# Mutating a nanobody against a bacterial PTS EIIA domain

The target is a bacterial PTS EIIA type-2 domain-containing protein.

Target sequence: MLLSSVLSPTSILLPIKSEERDSVIRELLEVMQFDSEEISREKIYSAILEREAVSSTGIGEGVAIPHAKCDIQEEMVIAFGITEKPVDFHAMDGKPVRIVFLLLSRKNAAGPHIRMLANIARLMRNDRFAKKILLCKTRGEVLHLITEEESEETK

Starting nanobody, numbered sequentially rather than by an antibody scheme: QVQLQESGGGLVQAGGSLRLSCAASGRGAHLAVMGWFRQAPGKEREFVTAISYSGSSTNYADSVKGRFTISRDNAKNTAYLQMNSLKPEDTAVYYCAGSLFHYPLTEENVQYWGQGTQVTVSS

Backbone model:
């Protein structure tokens, strides 16, 4: 499953204005589009924070991937943003974060959930790609760059 | 890119001990979970043990509990496997495994594999 096929333009936030980890997560959650009539966004927010408390999702080199499995109808929903200022996510390498993906998955989608986390981490570990992402000024630029990178990886 | 390099394998008599090391290097070598899998001749690769970044969460396959101990040194990005009371059935290629996410270590959620180191236990 490709990141570019799941990430909606309406769920890209340039910039994320919040300056603290929990507020960054809330800001991203607010722009995500999903059917949640059975579960409140506050319960989803709490679930994300509970997961973050187990182990930081700041995977290093300025990237964080906060995530949760919850009672949504979609298999998977992703939001992306670049913070205006570096944010402390308590990443394992001790570096602040500017690139943030928020990933929500249906509870019965454990396989796709783990595979998408691994896919995002792989993409962001490419230094050239990560640098290009930070320079994006529009949602279209972000989606184009992700689409190109995924296309080159499948060659 | 992260590289995992195992060392410490070799030939040992039953009842003996070996200590394996796995050094993680490269960009992003701060792994949330490190662990070991092994593959005996003619068998599928199987989970041996895993340890979380803080060291507070460890788990072991039933076949090695009480004999093997995993540890890690995060300053060196290195995991260690102390193997005591070795048996001929422990003969296998031992693979270091690493994950960026704090989940139980399975073949599906391993992002980085080492090249493997041979452990041979003679009777």
């Amino acid at each position: 499953m490709l990141l570019s096929s799941v990430l909606s333009p309406t769920s890209i936030l340039l910039p994320i204005k919040s300056e603290e980890r929990d507020s960054v997560i809330r800001e991203l959650l607010e722009v995500m589009q999903f059917d949640s009539e059975e579960i409140s966004r506050e319960k989803i927010y709490s679930a994300i924070l509970e997961r973050e408390a187990v182990s930081s999702t700041g995977i290093g080199e300025g990237v964080a991937i906060p995530h949760a499995k919850c009672d949504i109808q979609e298999e998977m929903v992703i939001a992306f943003g670049i913070t205006e200022k570096p944010v402390d996510f308590h990443a394992m390498d001790g570096k602040p974060v500017r690139i943030v993906f928020l990933l929500l998955s249906r509870k019965n989608a454990a396989g796709p959930h783990i595979r998408m986390l691994a896919n995002i981490a792989r993409l962001m570990r490419n230094d050239r790609f990560a640098k290009k992402i930070l320079l994006c000024k529009t949602r279209g630029e972000v989606l184009h760059l992700i689409t190109e990178e995924e296309s080159e990886e499948t060659k | 890119q992260v590289q995992l390099q195992e060392s410490g394998g070799g030939l040992v008599q039953a009842g003996g001990s070996l200590r394996l090391s796995c050094a993680a290097s490269g960009r992003g070598a701060h792994l949330a979970v490190m662990g070991w899998f092994r593959q005996a001749p003619g068998k599928e690769r199987e989970f041996v043990t895993a340890i979380s970044y803080s060291g507070s969460s460890t788990n072991y396959a039933d076949s090695v509990k009480g004999r093997f101990t995993i540890s890690r040194d995060n300053a060196k990005n290195t995991a260690y496997l102390q193997m005591n009371s070795l048996k001929p059935e422990d003969t296998a290629v031992y693979y270091c495994a690493g994950s960026l996410f704090h989940y139980p270590l399975t073949e599906e959620n391993v992002q980085y594999w080492g090249q493997g180191t041979q452990v041979t236990v003679s009777s």

Every complex described here is modelled, and every binding outcome is a prediction rather than a measurement.

## 1. H30F

Compared with the starting design, our first incumbent, the binder carrying H30F shows a predicted loss of affinity. H30, in CDR1, rests against target M92 and D93. With phenylalanine there, the binder cannot be placed reliably. A polar imidazole may be a better neighbour for the aspartate than a plain hydrocarbon ring. H30 stays.

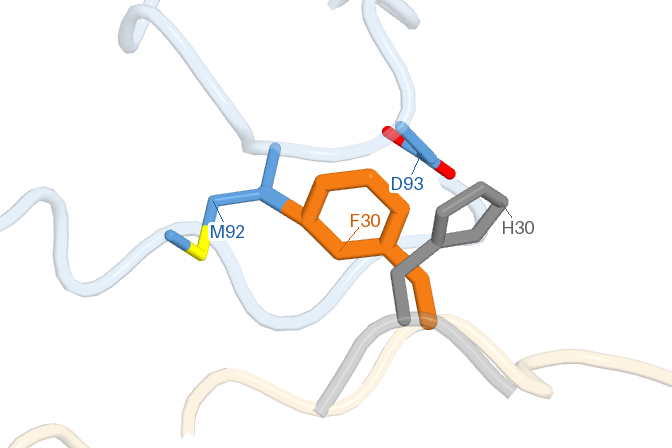
H30F beside target M92 and D93, with the old side chain in gray, the new one in orange and target residues in blue. Each close-up shows one of several predicted models, with close polar atoms joined by dashes; some don't hold up in repeat predictions, and the text doesn't count them.

## 2. G28N/F101V/Y103F

Applied to this binder, G28N/F101V/Y103F is predicted to be highly detrimental to binding. In the incumbent, G28 of CDR1 only grazes target R125. In CDR3, F101 lies against the target's hydrophobic I59, I65, L117 and A121, while Y103 hydrogen-bonds to target H67.

The variant has no dependable binding geometry and is dropped. Valine probably underfills the hydrophobic patch, and phenylalanine lacks tyrosine's hydroxyl, but the mutations cannot be judged separately.

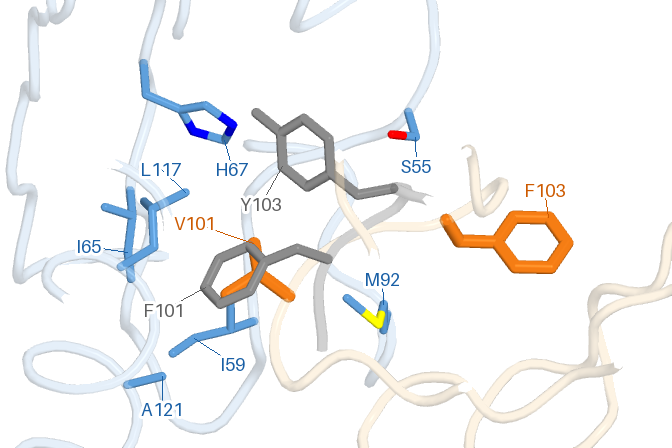
F101V and Y103F with target I59, I65, H67, L117 and A121.

## 3. H30E/Y103V/N109Y

The H30E/Y103V/N109Y change is expected to hurt binding badly. Beforehand, binder H30 touches target M92 and D93, Y103 meets target H67 and L117, and N109 in CDR3 brushes target I114. The new complex is too uncertain to read. Glutamate might repel target D93, and valine has neither the reach nor the hydroxyl of tyrosine. The incumbent stands.

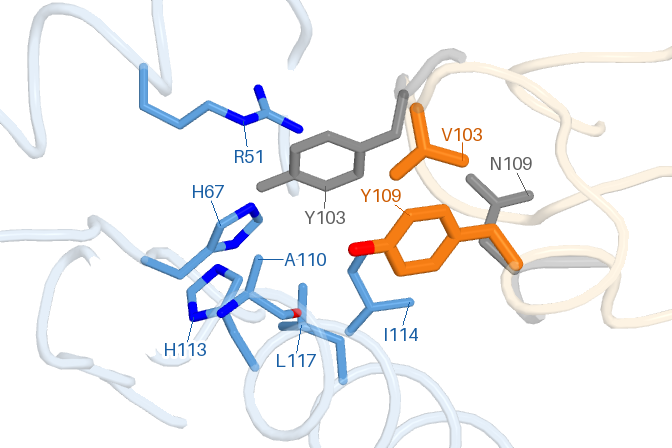
Y103V and N109Y, with the variant laid onto the earlier design's pose, near target H67, I114 and L117.

## 4. G28F

Relative to the incumbent, the binder carrying G28F shows a gain in predicted affinity. Where glycine hardly reaches target R125, the new CDR1 ring lies against target I59, G60, E61, M124 and R125. It probably buries surface that glycine leaves uncovered; even charged residues offer a ring their nonpolar stems.

Elsewhere, binder L100 gains contact with target I59 and binder H102 with target V54, although binder E108 loses its salt bridge to target R115. G28F is carried forward.

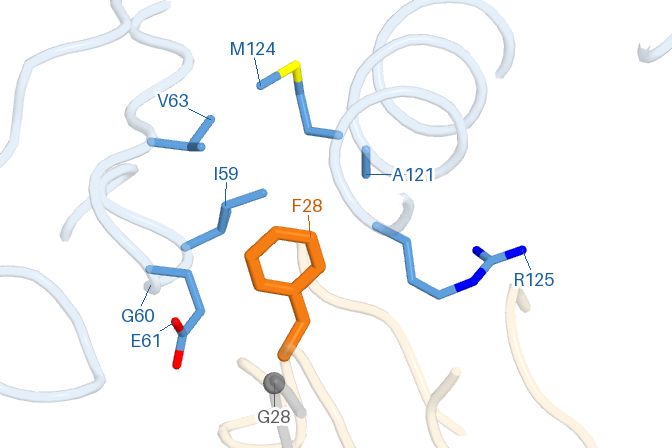
G28F among target I59, G60, E61, M124 and R125.

## 5. R27F

In this binder, R27F is predicted to be detrimental to binding. R27, in CDR1, forms salt bridges with target E61 and D127 and hydrogen-bonds to the backbone of target M124 and R125. Phenylalanine still touches target E61 and R125 but makes none of these polar bonds. This acidic site appears to need charge and hydrogen-bond donors more than bulk, so R27 is retained.

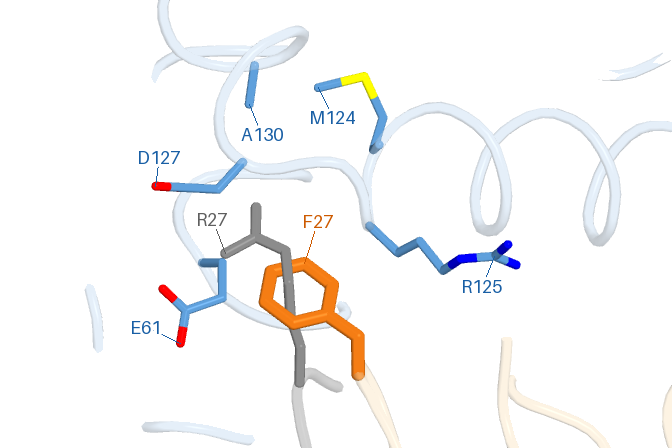
R27F with target E61, M124, R125 and D127.

## 6. Y53R/F101W/Y103F

The Y53R/F101W/Y103F change hurts predicted binding severely. In the incumbent, Y53 of CDR2 leans on target M92, F101 occupies the hydrophobic patch, and Y103 hydrogen-bonds to target H67 and H113. No trustworthy arrangement emerges for the variant, which is set aside. Tryptophan may be too large for the patch, though the missing hydroxyl or the new charge could also be responsible.

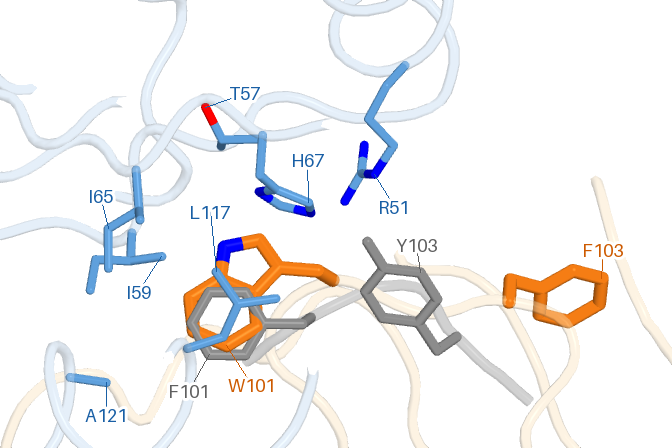
F101W and Y103F near target I59, I65, H67, L117 and A121.

## 7. H102D/Q111L/Y112Q

Against the incumbent, the binder carrying H102D/Q111L/Y112Q shows a computed gain in affinity. All of these positions lie in CDR3. Q111 touches target A118, whereas L111 lies along target A121, R122 and R125, its backbone hydrogen-bonding to R125. Q112 also hydrogen-bonds to that arginine, which Y112 only skims. D102 largely gives up histidine's contacts with target V54 and S55.

Binder Y103 also trades its hydrogen bond to target H113 for one to target R51. A closer fit along the target helix plausibly explains the gain, but no single mutation can take the credit. All three are carried forward.

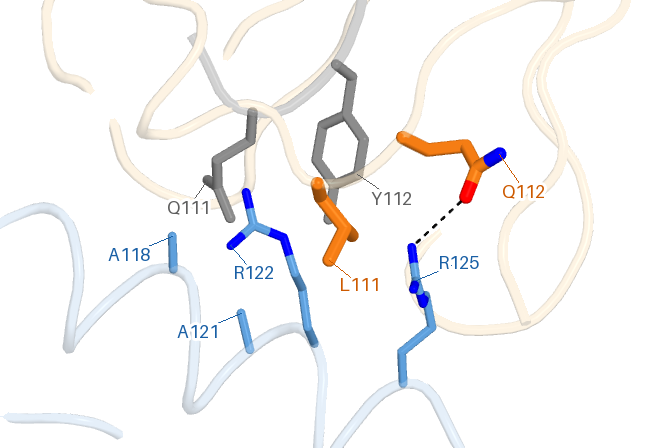
Q111L and Y112Q beside target A118, A121, R122 and R125.

## 8. F28G

Applied to the new incumbent, F28G is predicted to be strongly detrimental. The ring's contacts with target I59, G60, E61, M124 and R125 give way to just a backbone hydrogen bond to R125. Binder E108 and V110 also lose their backbone hydrogen bonds to target R122. This reversal suggests that F28 both covers its own patch and helps seat CDR3. It stays.

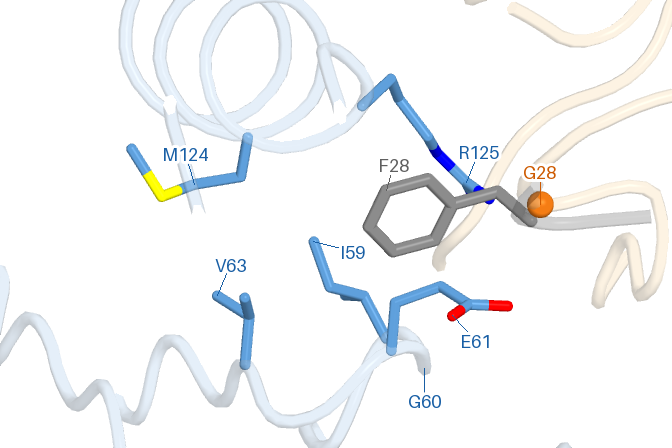
F28G with target I59, G60, E61, M124 and R125.

## 9. R27H/D102Y/Y103E

The R27H/D102Y/Y103E change is expected to weaken binding greatly. Binder D102 scarcely meets target S55, but R27 pairs with target E61 and D127, and Y103 hydrogen-bonds to target R51 and H67. The variant's placement is unresolved. Histidine is shorter than arginine and mostly uncharged, and glutamate lacks tyrosine's ring, so both anchors may suffer. None of the mutations is kept.

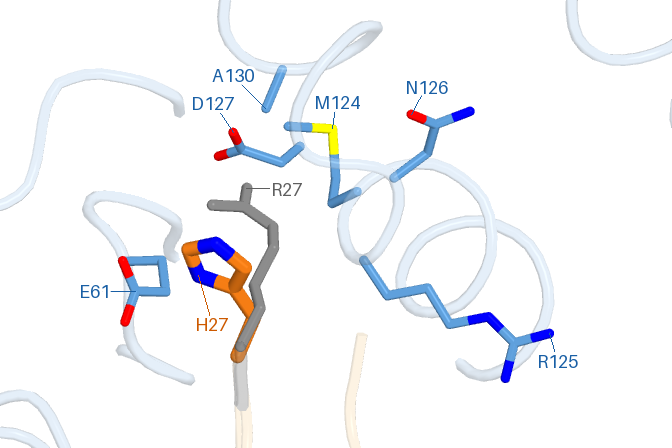
R27H near target E61, M124, R125 and D127.

## 10. N109L

In comparison to the incumbent, the binder carrying N109L shows a large predicted gain in affinity. Both the old and the new CDR3 side chains rest on target I114, so the partner is the same and the chemistry differs. Leucine presumably matches isoleucine better than an amide, which is costly to pull out of water.

Meanwhile, the backbone of binder F28 gains a hydrogen bond to target E61, and binder F101 exchanges contact with target H67 for A121. N109L joins the incumbent.

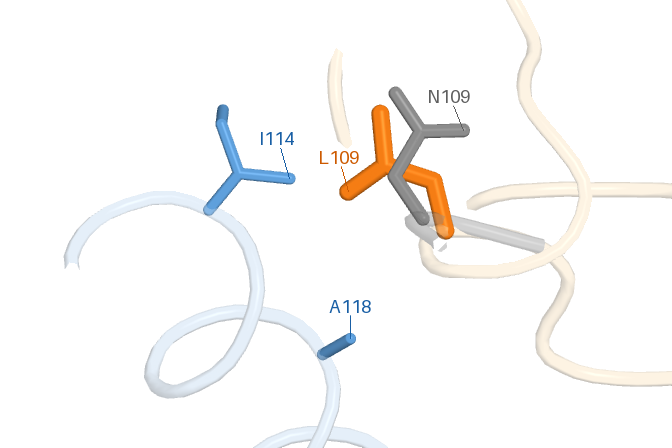
N109L beside target I114 and A118.

## 11. Y103F

For this binder, Y103F is predicted to be very detrimental. Y103 hydrogen-bonds to target R51 and H67 and sits against H67 and I114. Phenylalanine loses these interactions and touches target L117 instead. Because only the hydroxyl is removed, this variant isolates its contribution: it likely supplies polar bonds and holds the ring in position. Y103 remains.

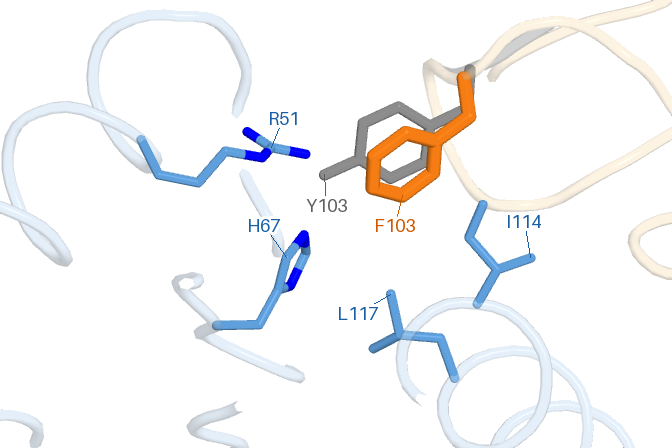
Y103F with target R51, H67, I114 and L117.

## 12. F28V/L109E/V110Y

The F28V/L109E/V110Y change sharply reduces predicted binding. In the incumbent, F28 covers the target surface around I59 and M124, L109 meets target I114, and the backbone of V110 in CDR3 bonds to target R122. The variant cannot be docked with confidence and is discarded. Shrinking the ring and putting a charge beside isoleucine are both plausible causes, while the role of V110Y is unknown.

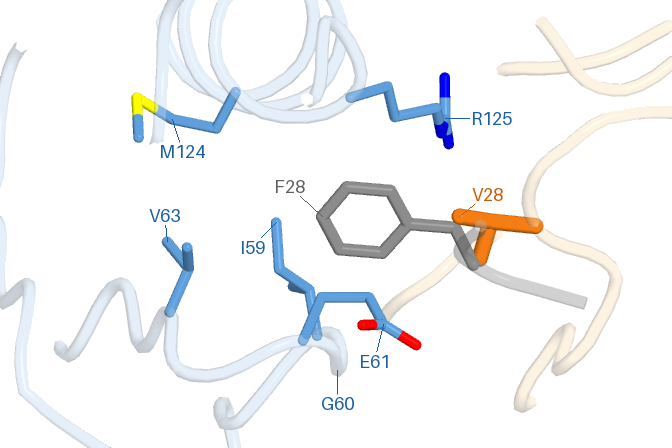
F28V among target I59, G60, E61, M124 and R125.

## 13. S52N

Compared with the incumbent, the binder carrying S52N shows essentially no change in predicted affinity. Neither serine nor asparagine at this CDR2 position keeps a stable contact with the target, which probably explains why the swap matters so little. The incumbent keeps S52.

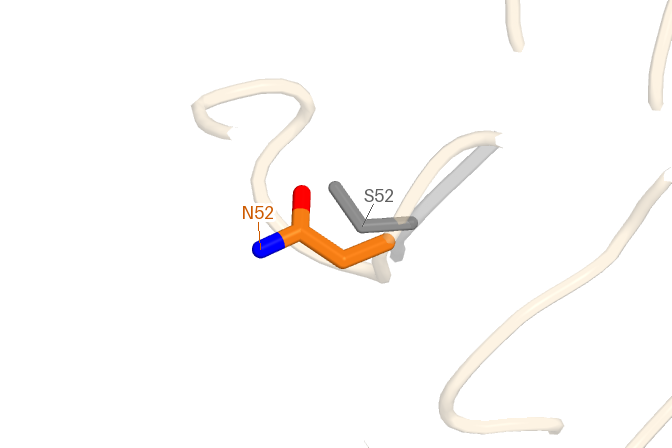
S52N, with no target residue near enough to be drawn.

## 14. R27G/F101H/D102K

Applied here, R27G/F101H/D102K is predicted to be severely detrimental. Glycine removes the side chain that bridges to target E61 and D127, and histidine puts a polar ring where F101 meets the hydrophobic patch. Lysine reverses the charge at a position only lightly touching target S55. The modelled complex is too unreliable to show new contacts, and the blame cannot be divided. The incumbent is unchanged.

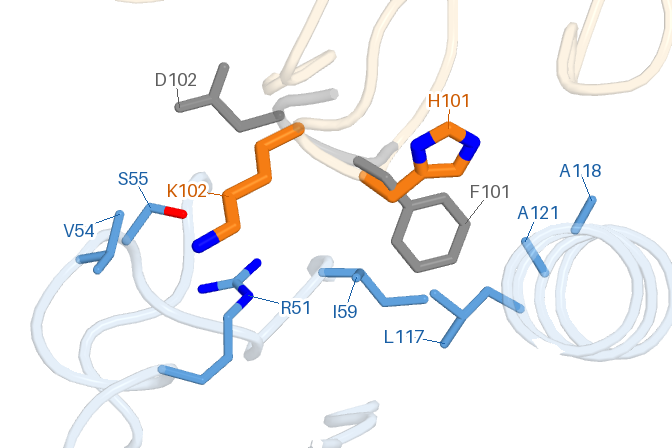
F101H and D102K, with the variant laid onto the earlier design's pose, near target R51, S55, I59, L117 and A121.

## 15. Y103W/E108Y/V110E

The Y103W/E108Y/V110E change in CDR3 is computed to hurt binding greatly. W103 touches target I114 and L117 but lacks tyrosine's hydrogen bonds to target R51 and H67. E108 has a salt bridge to target R115 and a backbone hydrogen bond to target R122, whereas Y108 makes no lasting contact. E110 meets target A118 but loses valine's backbone bond to target R122. Together, these lost polar links probably account for the result, and the variant is dropped.

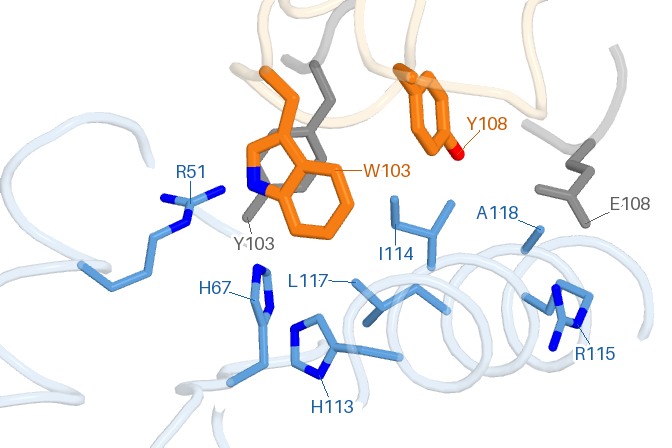
Y103W and E108Y with target R51, H67, I114, R115 and L117.

## 16. Y53W

Relative to the incumbent, the binder carrying Y53W shows about the same predicted affinity. Either CDR2 ring rests on target M92, and the larger one finds no additional partner. Methionine pairs well with aromatic faces and seems to accept both. Y53 is retained.

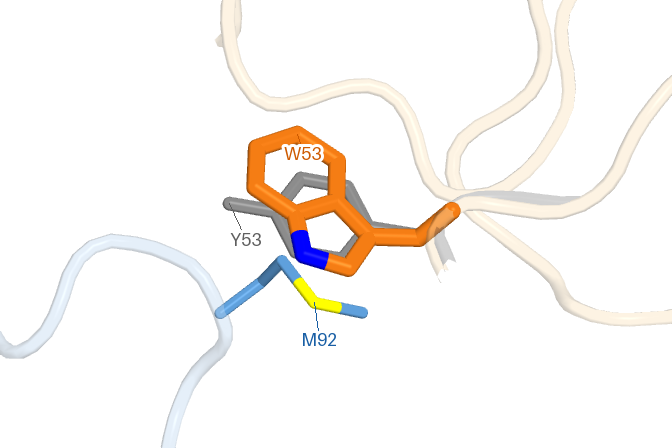
Y53W beside target M92.

## 17. L100Y

In this binder, L100Y is predicted to be highly detrimental to binding. L100, in CDR3, touches target I59, and tyrosine reaches target A121 and R125 as well. However, hydrogen bonds involving backbone atoms disappear between binder R27 and target M124, binder F28 and target E61, and binder E108 and target R122. The larger ring may wedge its neighbours out of position, a reminder that added local contact can cost more elsewhere. L100 stays.

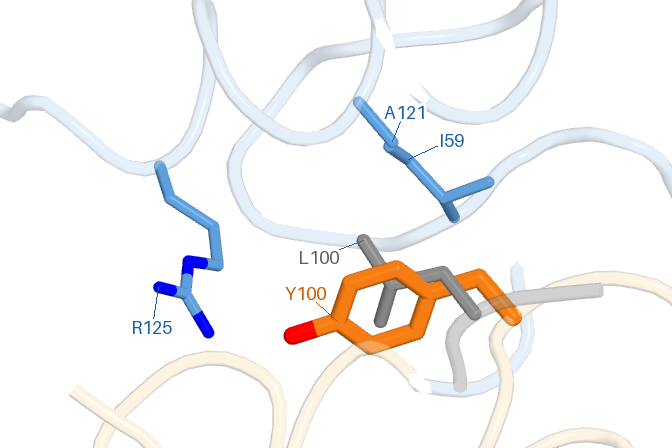
L100Y with target I59, A121 and R125.

## The resulting design and what the target favors

The best design carries G28F/H102D/N109L/Q111L/Y112Q. Its interface is modelled with confidence, and it is predicted to bind far better than the starting nanobody.

Final sequence: QVQLQESGGGLVQAGGSLRLSCAASGRFAHLAVMGWFRQAPGKEREFVTAISYSGSSTNYADSVKGRFTISRDNAKNTAYLQMNSLKPEDTAVYYCAGSLFDYPLTEELVLQWGQGTQVTVSS

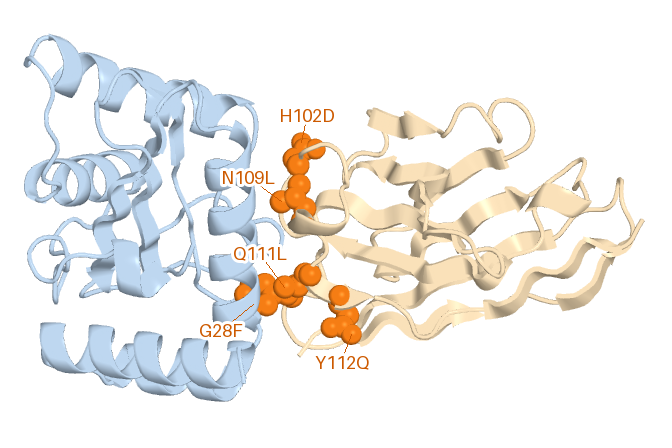
The whole final complex, with the target in pale blue, the binder in pale orange and side chains that differ from the start as orange spheres.

In CDR1, the predictions favor arginine at position 27, facing target E61 and D127, and phenylalanine at 28, covering the surface around target I59 and M124. In CDR3, they favor tyrosine at 103, with its hydroxyl bonded to target R51 and H67, and leucines at 100 and 109 against target I59 and I114 respectively. Single mutations support each of these choices, as well as histidine over phenylalanine at binder position 30.

Other preferences rest on combined mutations and are less certain. These are binder F101 on the hydrophobic patch, E108 beside target R115, and L111 and Q112 along the helix bearing target R122 and R125. Binder positions 52 and 53 tolerate the conservative swaps tried, without predicted benefit.

The predictions argue against replacing the binder's polar anchors with purely hydrophobic rings, stripping the side chain from position 28, or crowding position 100 with tyrosine. They favor adding nonpolar contact where the target is left uncovered or poorly matched, while preserving the salt bridges of binder R27 and the hydrogen bonds of binder Y103.